Interviewer: The target is acetylglutamate kinase from Alphaproteobacteria: MQTYSFSLPREPDLDDLADLAEQAFARLPEPFRIACGRVVFRVAEAADPATLRALGLSHPLQLAGLYRGASVRLEIANSGHLPPPEVWLYRAAIVQEWRSRGNVSLADMVSHVLVHEIGHHMGLSDADMARLEAEDEAAD

The starting minibinder is: MSPHEELIEKFRKALKVINAVESDEEIDEEEAQEIIEDFLSYLYELAEAGIGLEEEQNKAYIN

The predicted pose of the binder on its target:
């Protein structure tokens, strides 16, 4: 006799996002991980109002990730004298996008946002990343 | 092709490797390693040559 248990998934919390981000980073090829050795990774519920204003945004759900700092090329040119760059992942926006898409796991959604921010570390602009991501989605 | 466009093309290939790893797809590990190293070698070459060192503003994943 088979029984089916129907339950709602619990709401992912900040620790869940941090664990998924750590797992996503660990799966990156080793040379990429080494290139990100100075990057500080952070998770938060949402961007603060000052951050949203600086980006011209009006709602925390508009911002899933943020790269703050110089790219790796500029770090090399300054012999590591610049402050460590930061990658921020924002739980509320990520979870909303994950639910809105409905066709990817939360792990995949977190990895997608993380890799996007690593692209900025590698020197790609917002436009570059948007172009690459649009091409990738079209090919699928 | 400009140096920046060449960097983007190499990163596109690196992203396909990353995506394949995340999807547990079978990959040619030697080829994947070469793609990743090609991208990073080019990135470091641009840095050493002083190409594209403009100060960058905050960058974001919006939506």
């Amino acid at each position: 006799m088979q029984t089916y248990s129907f339950s709602l998934p619990r709401e992912p919390d900040l620790d869940d996002l941090a664990d998924l981000a750590e797992q996503a980073f660990a799966r990156l090829p080793e040379p990429f991980r080494i290139a990100c050795g100075r990057v500080v990774f952070r998770v938060a519920e949402a961007a603060d109002p000052a951050t949203l204003r600086a980006l011209g945004l009006s709602h925390p759900l508009q911002l899933a990730g943020l790269y703050r700092g110089a790219s790796v090329r500029l770090e090399i040119a300054n012999s590591g004298h610049l402050p460590p760059p930061e990658v921020w992942l924002y739980r509320a926006a990520i979870v909303q996008e994950w639910r809105s898409r409905g066709n990817v796991s939360l792990a995949d959604m977190v990895s997608h946002v993380l890799v996007h921010e690593i692209g900025h570390h590698m020197g790609l602009s917002d436009a570059d990343m948007a172009r690459l991501e649009a091409e990738d989605e079209a090919a699928d | 092709m400009s140096p920046h466009e060449e960097l983007i093309e190499k990163f596109r290939k690196a992203l396909k490797v990353i995506n394949a790893v995340e999807s547990d797809e079978e990959i040619d590990e030697e080829e994947a390693q070469e793609i990743i190293e090609d991208f990073l070698s080019y990135l470091y070459e641009l840095a050493e040559a002083g190409i594209g060192l403009e100060e960058e503003q905050n960058k974001a994943y919006i939506n």

Designer: Every structure and outcome here is a computational prediction, and none is measured in an assay.

Interviewer: In the binder's first helix, Arg12 rests against target Leu132 and forms a salt bridge with Glu135. Does R12L weaken or strengthen the association?

Designer: It is predicted to weaken it, so the starting design remains the parent sequence. Leucine keeps the Leu132 contact but cannot pair with Glu135, and losing that interaction with nothing in exchange probably explains the drop.

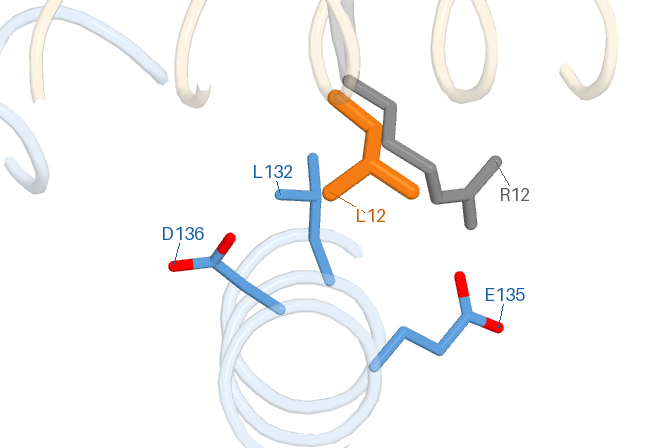
R12L, with the old side chain gray, the new one orange, and target Leu132, Glu135 and Asp136 blue. Here and below, any dashes link polar atoms that lie close in one sampled model; the description keeps to bonds found in a majority of the models.

Interviewer: Binder Val21, in the same helix, only grazes target Arg27. Suppose someone swaps in V21I. Is that an upgrade?

Designer: Yes, a predicted upgrade, and it enters the parent sequence. Ile21 reaches target Pro29, while binder Asn58 picks up target Leu66. The extra carbon plausibly lets the side chain cover the nonpolar proline ring.

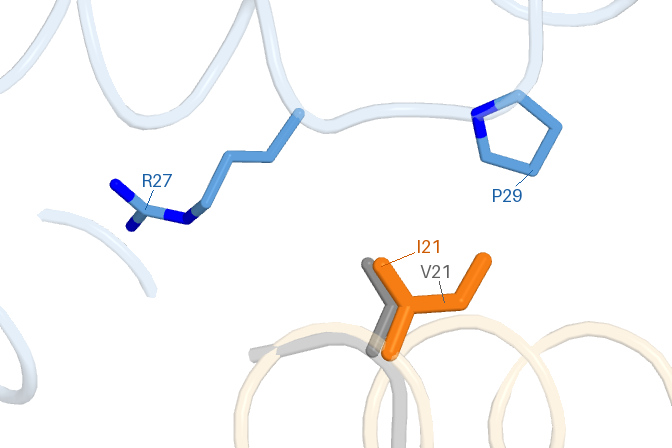
V21I beside target Arg27 and Pro29.

Interviewer: Binder Leu43, in the second helix, touches target Val72, Arg73 and Met122. Binder Tyr61, in the third, forms backbone hydrogen bonds with target Ala64 and Gly65, and also contacts His112, Val113, His116 and Glu117. Should L43N/Y61N be considered a gain-of-binding variant?

Designer: No, the computed effect is neutral, and neither mutation is kept. Asn43 hydrogen-bonds to target Arg73 and the Met122 backbone, while Asn61 touches only target His120. Binder Asn58 and Lys59 lose contacts, but binder Glu56 gains a salt bridge to Arg73, so gains and losses may cancel.

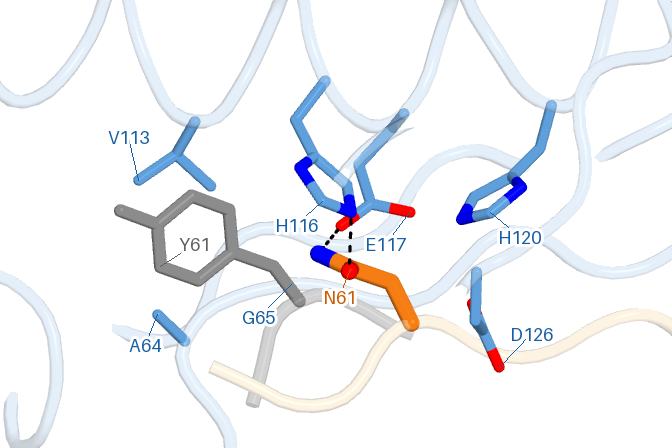
Y61N among target residues including Ala64, Gly65, His116 and His120.

Interviewer: Binder Ala60, in the third helix, touches target Leu55, and its backbone hydrogen-bonds to His116 and Asp126. Tell me if A60L compromises binding.

Designer: No, modelled binding is intact, though the parent sequence keeps alanine. Leu60 finds no lasting contact and the binder shifts. Its Asn58 and Lys59 let go, while its Ile21, Glu22 and Asp24 make new polar contacts with target Arg27, which may compensate.

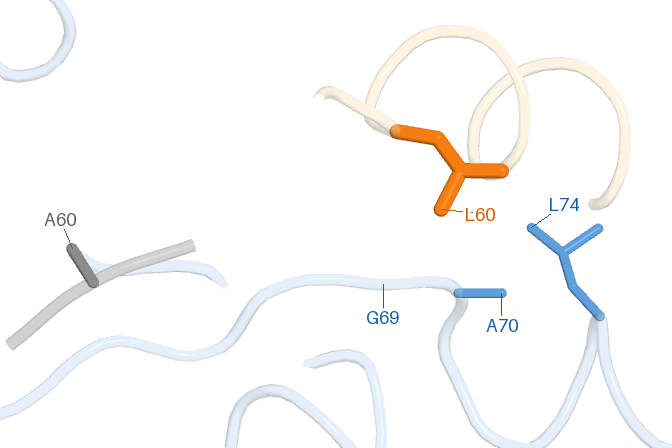
A60L, with the old binder overlaid on the new pose, near target Gly69, Ala70 and Leu74.

Interviewer: Binder Leu40, in the second helix, lies against target Pro31, Phe32 and Met122. Consider L40M. Does it raise, lower or preserve binding?

Designer: It raises predicted binding and joins the parent sequence. Yet Met40 touches only Phe32, binder Leu15 loses target Leu132, and binder Ile21 loses target Pro29. The contacts don't explain this improvement.

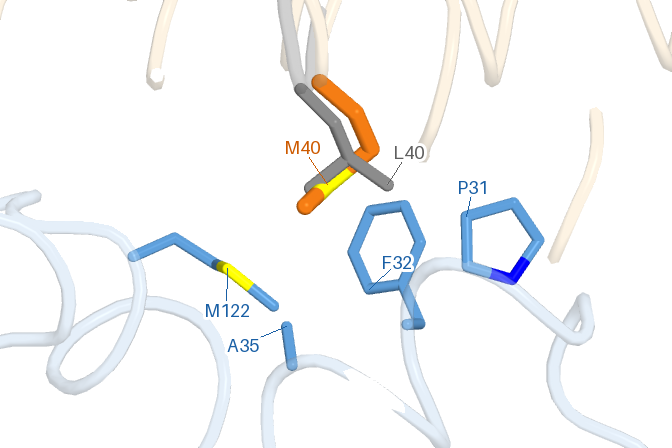
L40M with target Pro31, Phe32, Ala35 and Met122.

Interviewer: Binder Lys59, in the third helix, pairs backbone to backbone with target Tyr67 and touches His120. Does K59R weaken or strengthen the association?

Designer: It does neither in the prediction, and lysine stays. Arg59 merely brushes target Ser125, which suggests that the lysine's contacts contribute little.

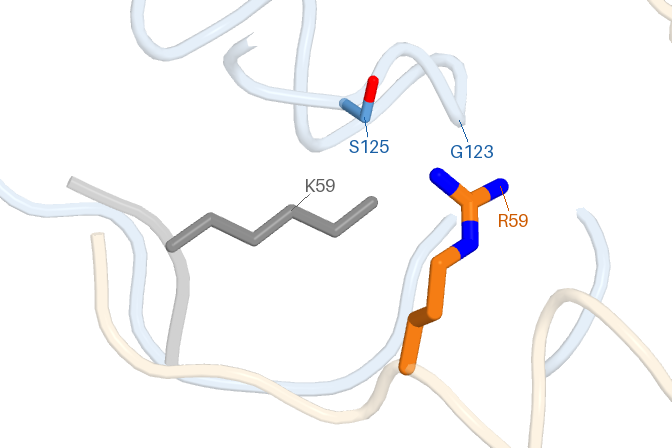
K59R, with the old binder superimposed on the new pose, near target Gly123 and Ser125.

Interviewer: In the binder's first helix, Leu7 lightly contacts target Arg73, Met122 and Leu124, and Ala14 sits against target Phe32. Would swapping in L7K/A14L be an upgrade?

Designer: No, a large predicted downgrade, and both are dropped. The binder cannot be placed reliably, so there are no new contacts to interpret. Lysine may bring charge too near a nonpolar patch, or leucine may crowd Phe32, but their effects can't be separated.

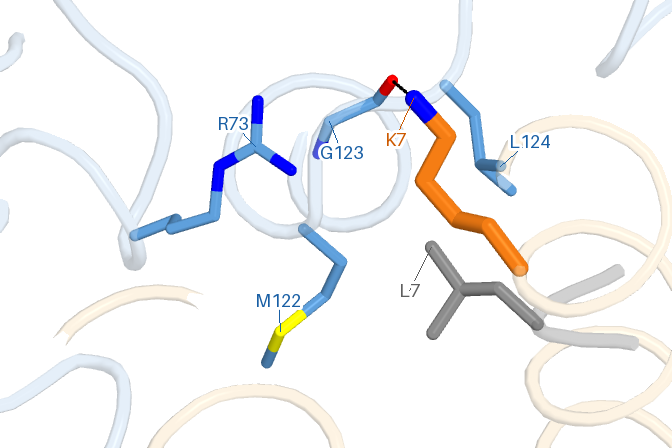
L7K with target Arg73, Met122, Gly123 and Leu124.

Interviewer: Binder Glu22, in the first helix, forms a salt bridge with target Arg27, and binder Met40 touches target Phe32. Should E22L/M40F count as a gain-of-binding variant?

Designer: Yes, it gains predicted binding and becomes the parent sequence. Leu22 lies against target Ala24 and Arg27, with a backbone hydrogen bond to the latter. Phe40 spans target Pro31, Phe32, Ala35 and Met122. Binder Ile18 also gains target Val115, and binder Ile21 engages Arg27. Broader nonpolar coverage is the likely reason, though neither mutation can take the credit alone.

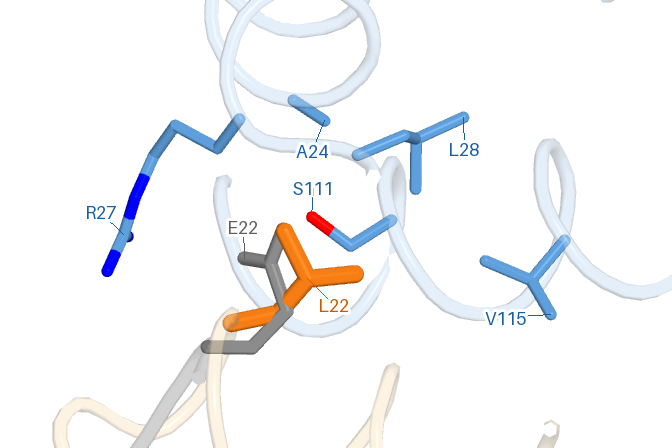
E22L with target Ala24, Arg27, Leu28, Ser111 and Val115.

Interviewer: Binder Ile8, in the first helix, touches target Asp128 and Leu132. Binder Glu54, in the third, has a salt bridge to target Arg73. Tell me if I8V/E54D compromises binding.

Designer: No, computed binding is intact, and the parent sequence stands. Val8 keeps both contacts and adds target Leu124, while the shorter Asp54 loses the bridge. Valine apparently fills the same role as isoleucine, and the charge pair seems dispensable.

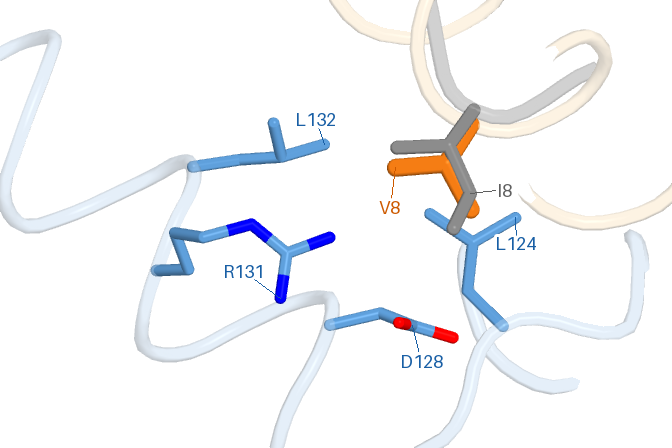
I8V with target Leu124, Asp128, Arg131 and Leu132.

Interviewer: Binder Glu5, early in the first helix, has no stable target partner in the parent sequence. Does E5G raise, lower or preserve binding?

Designer: It preserves predicted binding and isn't adopted. Glycine has no partner either, and binder Leu22 loses its packing against target Arg27. There is probably little to lose at position 5.

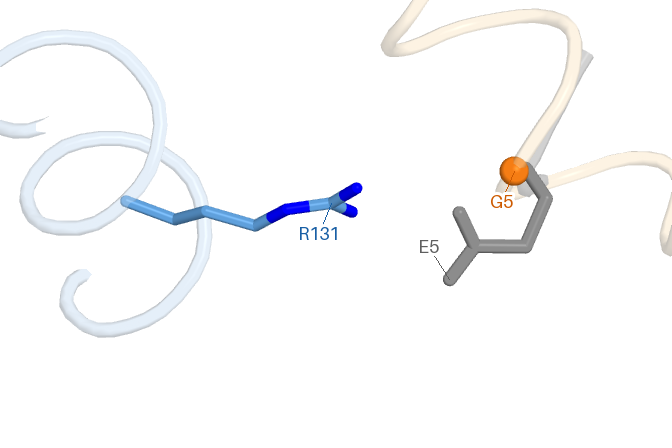
E5G near target Arg131.

Interviewer: Binder Gln57, in the third helix, also lacks a lasting contact. Does Q57T weaken or strengthen the association?

Designer: Neither, as modelled, so glutamine stays. Thr57 only skims target Tyr67 and Arg68, presumably too lightly to matter.

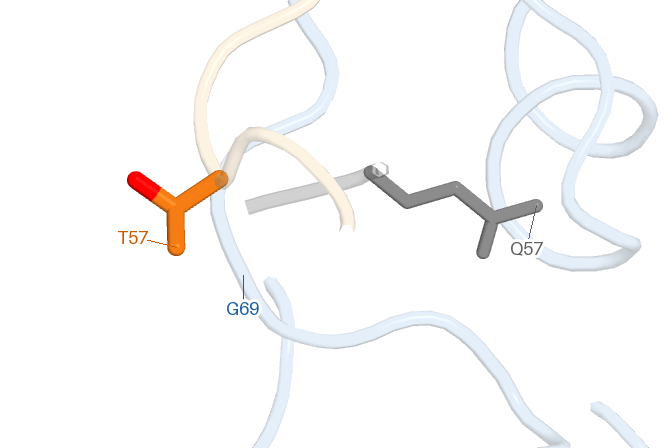
Q57T, with the old binder overlaid on the new pose, near target Gly69.

Interviewer: Binder Arg12 now touches only target Leu132. Suppose someone swaps in R12F. Is that an upgrade?

Designer: No, the prediction is more of a wash, and arginine remains. Phe12 lies along target Leu132, Glu135 and Asp136. Unlike R12L, this mutation has no salt bridge to break in its parent sequence, and the broad ring may replace whatever arginine supplies.

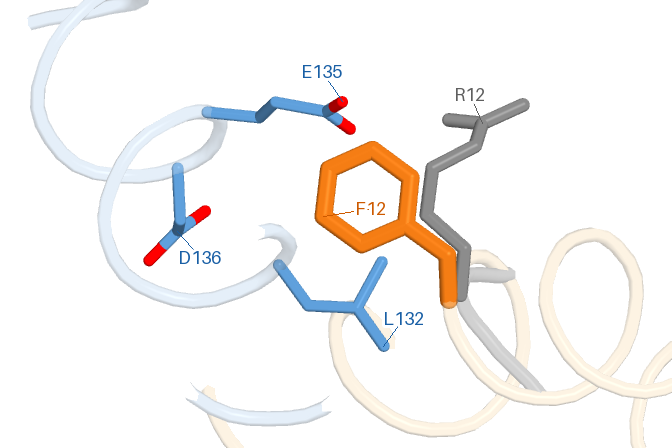
R12F with target Leu132, Glu135 and Asp136.

Interviewer: Binder Tyr61 now rests against target His120. Should Y61H be considered a gain-of-binding variant?

Designer: No, it is computed to be neutral and isn't carried forward. His61 grazes target Tyr67, and binder Ile62 gains target Leu55. This end of the binder seems to trade contacts at little cost.

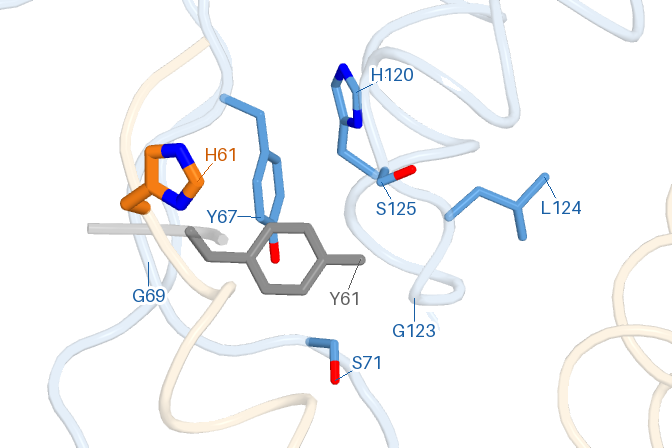
Y61H among target residues including Tyr67 and His120.

Interviewer: Binder Phe40 covers target Pro31, Phe32, Ala35 and Met122, while binder Gln57 has no regular partner. Tell me if F40I/Q57R compromises binding.

Designer: Yes, predicted binding is compromised, so the parent sequence holds. Ile40 keeps only Pro31 and Phe32, and Arg57 meets target Leu74. The binder shifts, its Glu56 gaining target Ser71 and Arg73 and its Ile18 losing target Val115. Removing the ring may be responsible, but the mutations come together, and Met40 shows that coverage alone doesn't decide the outcome here.

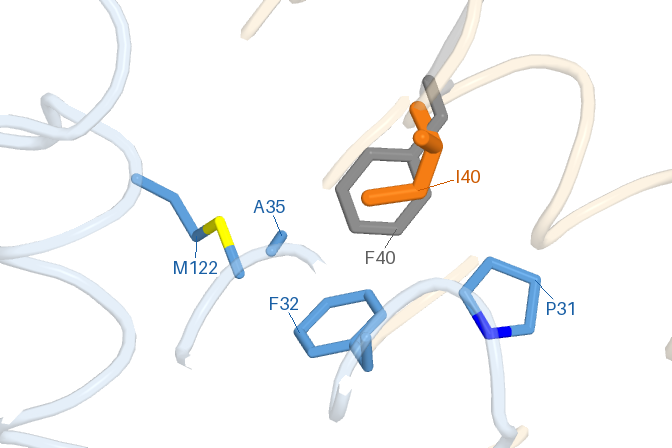
F40I with target Pro31, Phe32, Ala35 and Met122.

Interviewer: Binder Phe39, in the second helix, nestles against target Phe32 and Met122. Consider F39T. Does it raise, lower or preserve binding?

Designer: It lowers predicted binding sharply, and phenylalanine stays. Thr39 makes no lasting contact, and binder Phe11 loses target Met129. New contacts from binder Gln57 and Tyr61 to target Gly69 and Gly65 don't rescue it. Small, polar threonine probably leaves a gap in the hydrophobic centre of the interface.

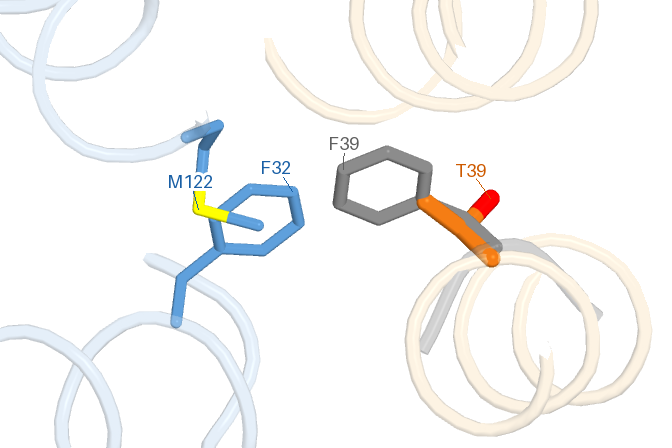
F39T with target Phe32 and Met122.

Interviewer: Binder Gln57 is still unengaged, and binder Tyr61 touches target His120. Does Q57L/Y61S weaken or strengthen the association?

Designer: It is expected to do neither, and isn't kept. Leu57 finds no partner, and Ser61 just brushes target Leu66 and His120. Binder Glu56 gains target Ser71 and Arg73, while binder Leu22 loses its backbone bond to target Arg27. The tyrosine ring again appears unnecessary.

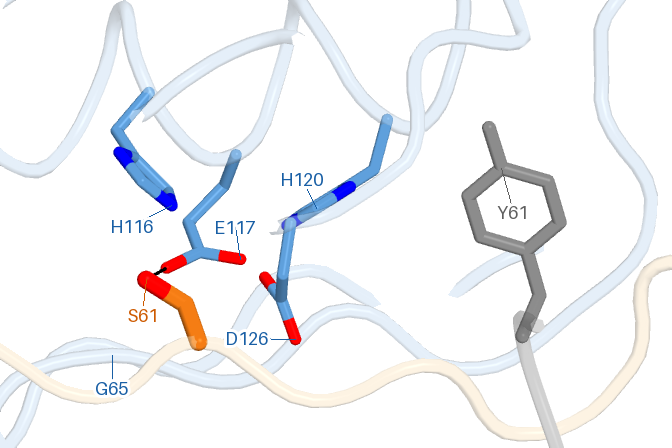
Y61S, with the old binder superimposed on the new pose, near target Gly65, His116 and His120.

Interviewer: Binder Glu54 pairs with target Arg73. Would swapping in E54F be an upgrade?

Designer: No, more of a wash in predicted binding, so glutamate stays. Phe54 has no stable contact with the target. As with Asp54, the salt bridge goes without evident cost, perhaps because water competes well for these charges.

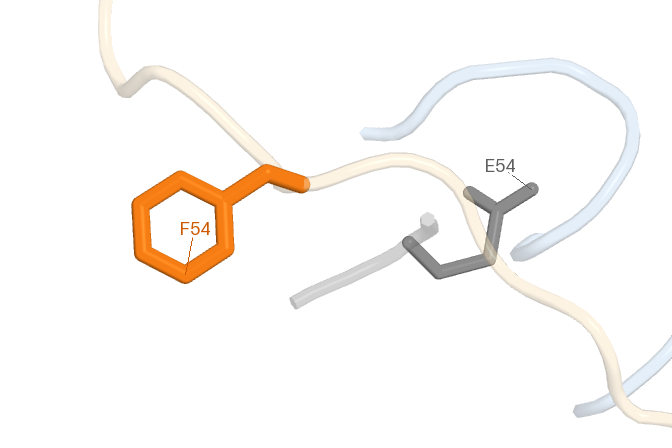
E54F, with the old binder overlaid on the new pose and no target residue near enough to draw.

Interviewer: Which design comes out best overall?

Designer: The one carrying V21I/E22L/L40F relative to the start. Its predicted binding is far better than the starting design's, and its interface is modelled with confidence. Its sequence is: MSPHEELIEKFRKALKVINAILSDEEIDEEEAQEIIEDFFSYLYELAEAGIGLEEEQNKAYIN

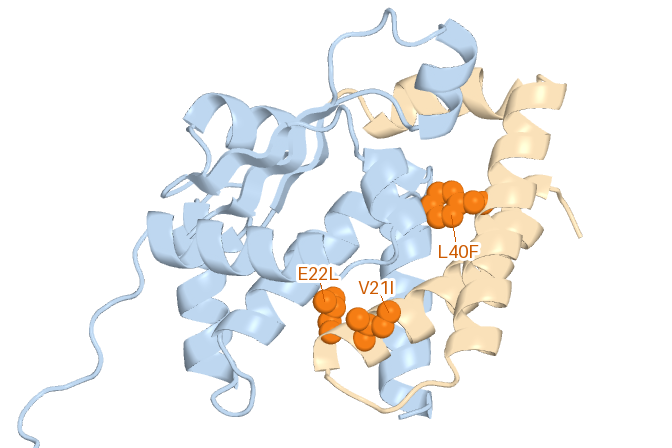
The whole final complex, with the target pale blue, the binder pale orange and the V21I/E22L/L40F side chains as orange spheres.

Interviewer: What does this target want from a binder?

Designer: The predictions favor a hydrophobic face, built from the binder's first two helices, over target Phe32, Met122 and their neighbours. Binder Phe39 has the clearest support as a large nonpolar anchor. Binder Phe11, Ile18 and Ile36 share that surface, though no variant tests them. At binder position 40, methionine beats leucine, and phenylalanine does better still when paired with Leu22. Isoleucine is preferred to valine at 21, beside target Arg27 and Pro29. At 12, arginine or phenylalanine serves.

The predictions argue against a small polar residue at 39, against trading a salt-bridged Arg12 for leucine, and against the combinations L7K/A14L and F40I/Q57R. Binder position 5 and the third helix mostly tolerate mutation without rewarding it, so the computed preference is for close nonpolar packing around target Phe32 over extra contacts at the edges.